# Varying a minibinder against ribosomal protein bS6

The target is the bacterial small ribosomal subunit protein bS6.

Target sequence: MELRHYETFYLLHPDLTDEERASISEQLQEIISKKNGKTVKIDPWPLQKLAYMVKKQTQGYYVVMEYGMPSESVSEITRKLQLNEGVMKFITIKLNDKFDPEAPAKARNESAPPAETVEEALDPDQSVEKREKE

Starting binder: GPNPYEPVADIEVKHKDKSYNILVRENEDGSYTVIAVAEDDDLVYAYAERDGDNLVVELYVDKDVVVRTFPLQ

All structures and binding effects here are model predictions, so experiments might show something different.

## The first strand and the area around target K89

What does A9→E/D10→Y do to the starting binder? Its A9 has no steady partner, and its D10 only grazes target K133. Predicted binding is much weaker, so the start remains the baseline, the design to beat. The candidate cannot be placed reliably on the target, leaving no contacts to show which change is responsible.

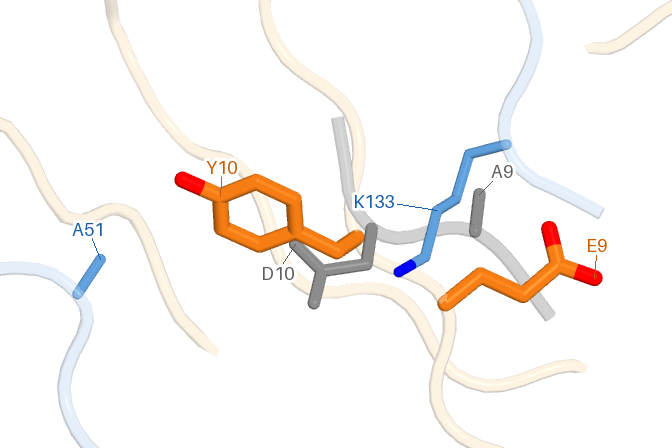
A9→E/D10→Y laid onto the earlier pose, with old side chains in gray, new ones in orange, and target A51 and K133 in blue. The close-ups each come from a single predicted structure, whose polar contacts are dashed; some don't hold up in repeat predictions, and the text doesn't count them.

How does V34→A/D41→Y fare? Binder V34 brushes target F9, while binder D41 forms a salt bridge with target K89. Predicted binding is stronger, and both changes enter the baseline. A34 keeps the same light touch, but Y41 lies against target Y52 and M53. The binder shifts, and its T33 loses a hydrogen bond to target D43. The new packing may outweigh the lost polar contacts, though neither change can be credited alone.

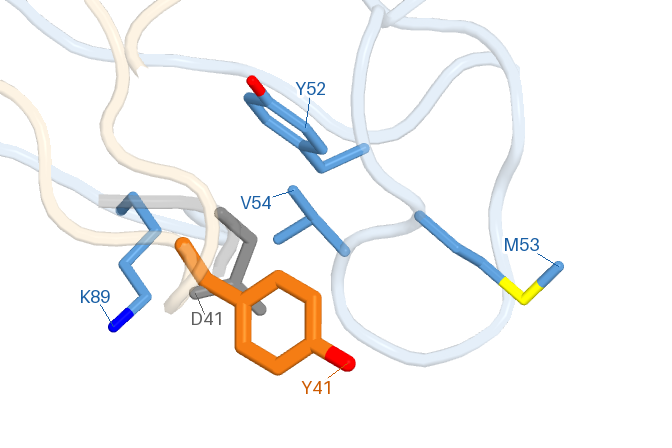
D41→Y with target Y52, M53, V54 and K89.

What about E12→D, which shortens an acidic binder side chain that has no lasting target contact? This gives stronger predicted binding and is carried forward. D12 forms a salt bridge with target K133, while binder L23 and F70 gain contacts with target Q48 and L122, respectively. The shorter, less flexible aspartate may hold its charge where the lysine can meet it.

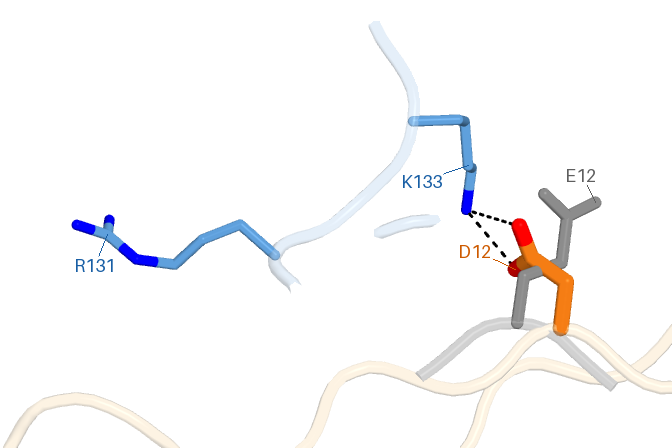
E12→D with target R131 and K133.

## The hydrophobic center and its rim

What happens with Y5→S, which removes a binder ring resting on target P46? Predicted binding is about the same, and the baseline keeps Y5. The pose shifts and serine finds no steady partner, suggesting that this loop contact contributes little.

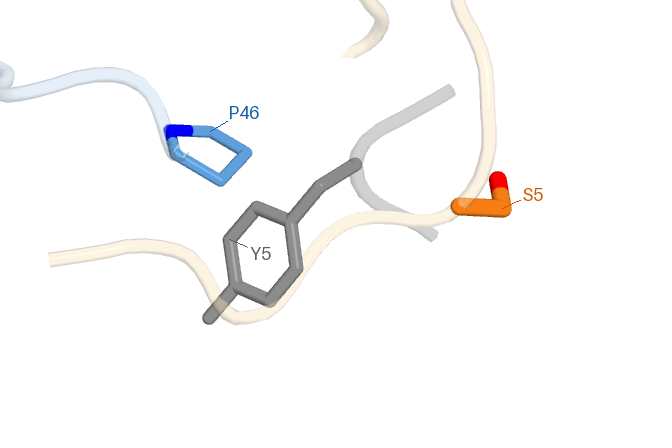
Y5→S with target P46.

How does the interface respond to L43→V? Binder L43, on the fourth strand, nestles among target F9, K89, F90 and I91. Binding is predicted to be far weaker, so leucine stays. In a shifted pose, valine still meets K89 and I91 but loses both phenylalanines. It is hydrophobic too, but probably too short to fill this site.

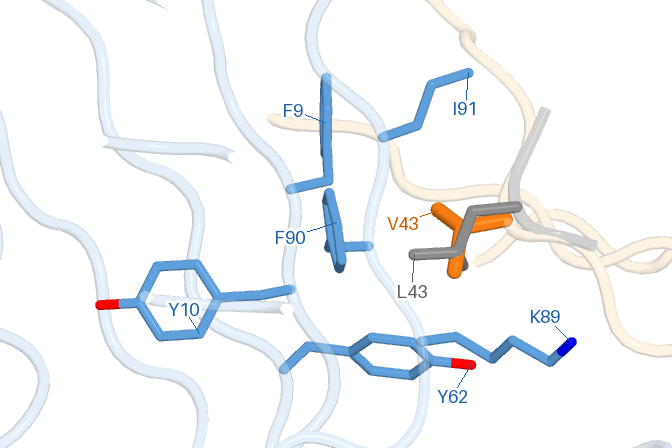
L43→V with target F9, Y62, K89, F90 and I91.

What comes of Y47→D on the binder's fifth strand? The tyrosine lies along target A105 and K106. The candidate has much weaker predicted binding and is set aside. D47 makes a salt bridge with K106, but binder E58 loses its own bridge to that lysine, and binder Y45 loses its hydrogen bond to the backbone of target A107. The change seems to give up a broad packing surface merely to trade one charge pair for another.

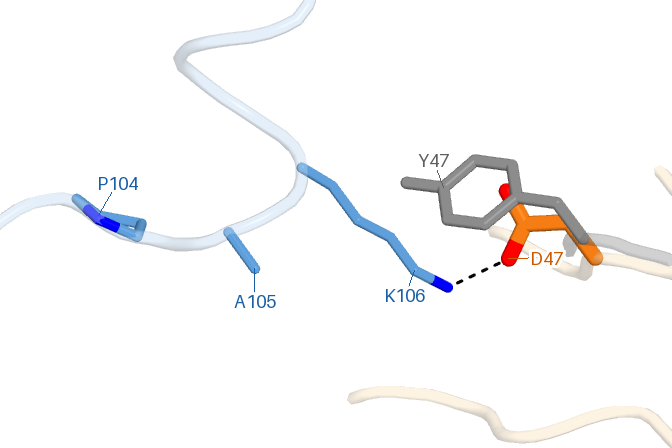
Y47→D with target P104, A105 and K106.

And D12→A, at the binder aspartate that pairs with target K133? Predicted binding becomes far weaker, and D12 is retained. Alanine has no stable contact, and the binder also lets go of target Q48 and L122. This reverses the contacts gained with aspartate, supporting the idea that a well-placed charge helps seat this edge.

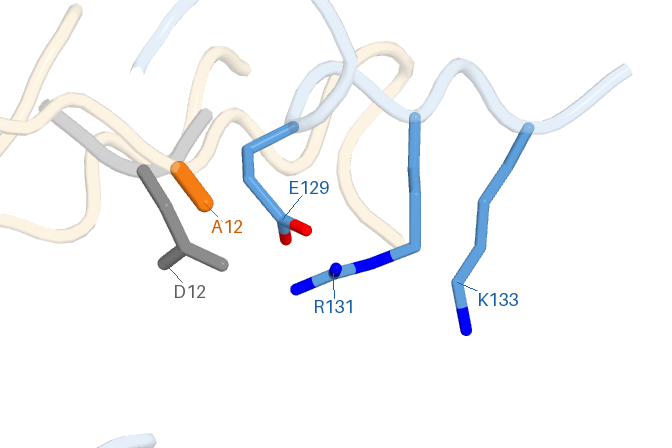
D12→A with target E129, R131 and K133.

Where does I35→F/L55→V lead? Binder I35, on the third strand, sits against target F9, W45, Y62 and V64, while binder L55 has no regular partner. Predicted binding is weaker, and neither change is kept. F35 reaches the same residues plus target V63, and V55 makes no steady contact. The pose shifts, separating binder L23 from target Q48. The ring may be too bulky, although an effect from position 55 cannot be excluded.

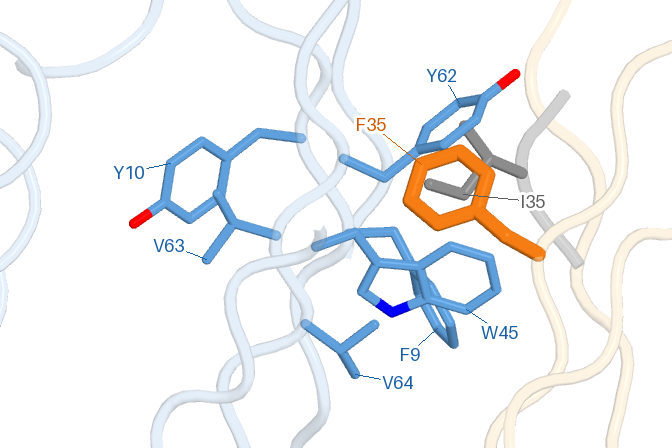
I35→F with target F9, W45, Y62, V63 and V64.

What if the change is L43→H, replacing the binder leucine that touches target F9, K89, F90 and I91? The result is much weaker predicted binding, so the baseline holds. Histidine only skims I91, the binder moves, and its D42 loses a salt bridge to K89. The hydrogen bond from binder Y45 to target A107 also disappears. A flat, polar ring appears poorly suited to this largely nonpolar site.

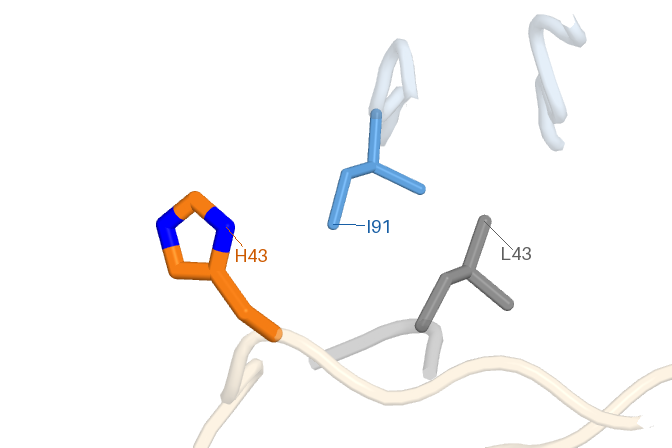
L43→H with target I91, the old binder laid onto the new pose.

## Aromatic contacts and nearby strands

Does Y5→F/V8→L make a difference? Binder Y5 leans on target P46, and binder V8 has no consistent contact. Predicted binding is essentially unchanged, and the baseline stays. F5 touches target W45 as well as P46, while L8 just reaches target E134. Together with the serine result, this suggests that position 5 is tolerant.

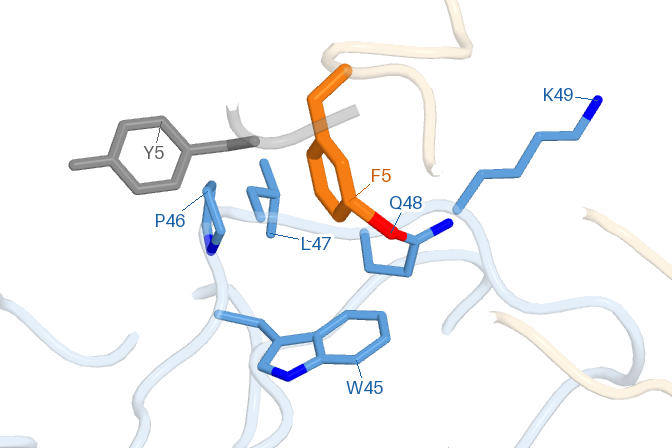
Y5→F with target W45, P46 and their neighbors, the old binder laid onto the new pose.

What follows from Y47→F/D62→F? Binder Y47 covers target A105 and K106, whereas binder D62 sits in a loop with no steady partner. Far weaker predicted binding rules out the pair. No dependable pose emerges, so contacts cannot explain the result. Losing the tyrosine hydroxyl, making a charged loop position hydrophobic, or both could be responsible.

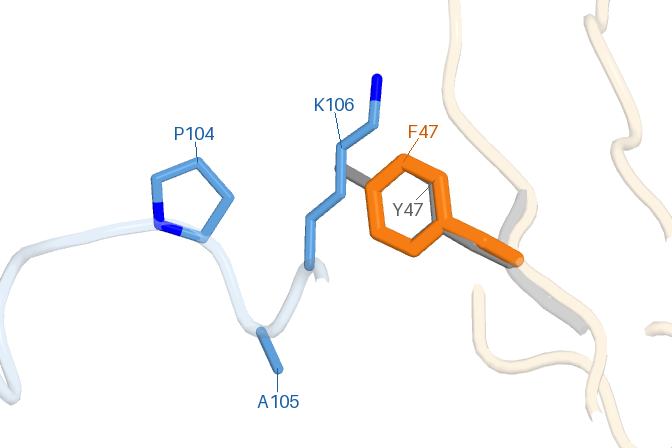
Y47→F laid onto the earlier pose, with target P104, A105 and K106.

How about Y45→D/R68→Y? Binder Y45 contacts target F9, I93, L95 and A107, hydrogen bonding to the A107 backbone. Binder R68 forms a salt bridge with target E120 and rests against L122. Predicted binding is much weaker, and both original residues stay. The candidate's placement is uncertain. Putting a charge against a hydrophobic patch is a plausible cost, but so is removing the arginine.

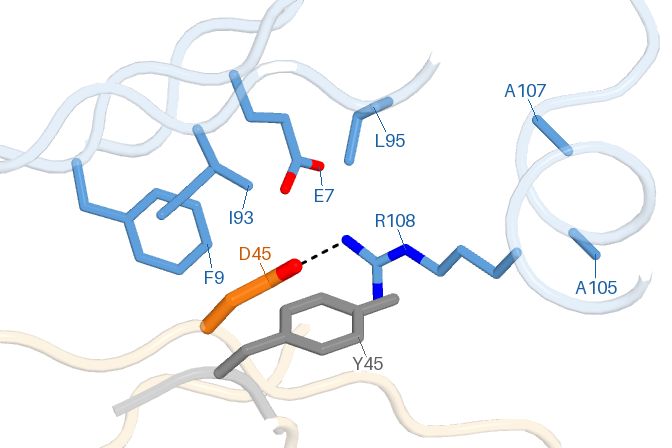
Y45→D with target F9, I93, L95 and A107.

What is the effect of Y41→G? In the current baseline, this binder tyrosine lies against target M53. Predicted binding is far stronger, and G41 joins the baseline. Glycine makes only glancing contact with target V54 and K89, but binder L43 now reaches target Y62. Removing the side chain may relieve crowding or free the backbone, letting the nearby leucine settle in more fully.

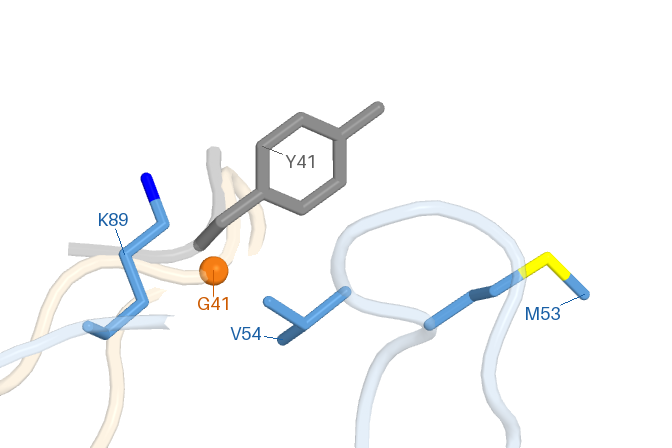
Y41→G with target M53, V54 and K89.

## The patch around target V64 and the binder's seventh strand

Does shape alone matter in I35→L? The binder isoleucine touches target F9, W45, Y62 and V64, and leucine has the same atoms, differently branched. Binding is predicted to be much weaker, so I35 remains. Leucine misses V64, and binder L43 loses its contact with Y62. Isoleucine's branch close to the backbone probably fits this surface more snugly.

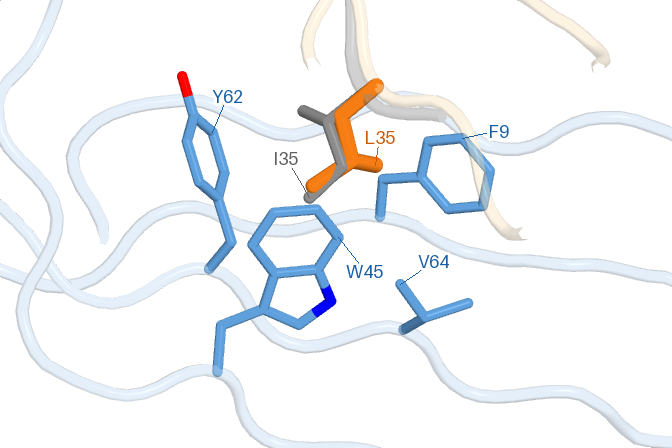
I35→L with target F9, W45, Y62 and V64.

What does V67→H do on the binder's seventh strand? The valine lightly brushes target T117, V118 and E119. Predicted binding hardly moves, and the change is not adopted. Histidine grazes only T117, so this position is probably too loosely engaged for the swap to matter.

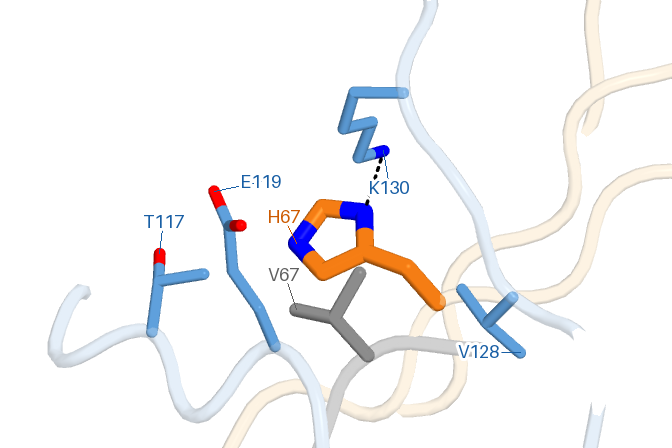
V67→H with target T117, E119, V128 and K130.

How does I35→Y compare, placing a ring and a hydroxyl where the binder isoleucine meets target F9, W45, Y62 and V64? Predicted binding comes out far weaker, and isoleucine stays. Tyrosine keeps those partners and adds a hydrogen bond to the backbone of target D43. Other contacts form too, but binder L23 and T33 lose target W45, and binder V37 loses target Y52. Making room for the ring seems to cost more in neighboring packing than the additions repay.

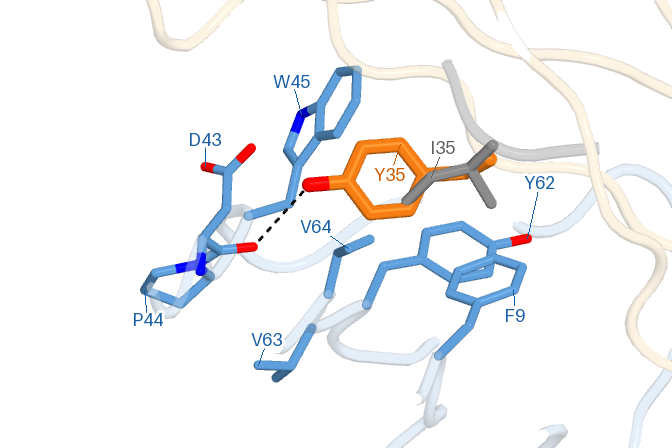
I35→Y with target F9, D43, W45, Y62 and V64.

## The whole interface

The best design overall carries E12→D/V34→A/D41→G relative to the start. Its predicted binding is far stronger, and its interface is modelled with confidence.

Final binder: GPNPYEPVADIDVKHKDKSYNILVRENEDGSYTAIAVAEDGDLVYAYAERDGDNLVVELYVDKDVVVRTFPLQ

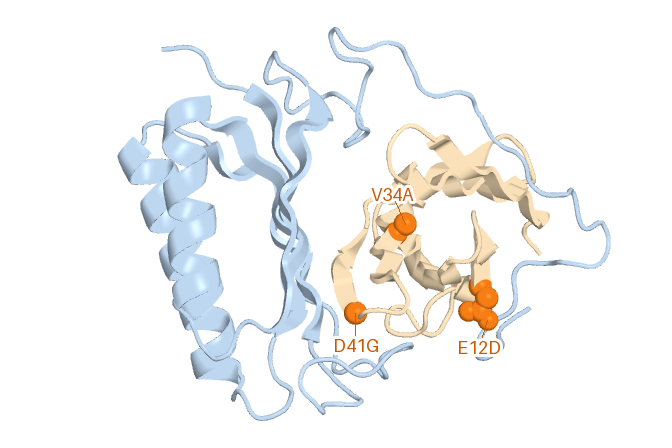
The final complex, with the target in pale blue, the binder in pale orange, and side chains that differ from the start as orange spheres.

The predictions favor a binder that closely fits the hydrophobic surface around target F9. That means isoleucine at binder position 35, reaching target W45, Y62 and V64, and leucine at 43, reaching target F90 and I91. Every replacement tried at either position gives a candidate with weaker predicted binding, even the conservative ones.

Around this center, they favor keeping binder Y45 against target I93, L95 and A107, and binder Y47 along target A105 and K106, although Y45 is changed only as part of a pair. They also prefer a short acidic side chain at binder position 12, facing target K133, and glycine at 41. Binder positions 5 and 67 tolerate the alternatives tried.

On the binder, the predictions argue against rings or altered branching at 35, shorter or polar side chains at 43, bulk at 41, and aspartate in place of the tyrosine at 47 and probably 45. A new hydrogen bond or salt bridge appears to be a poor trade when it disturbs the packing around it.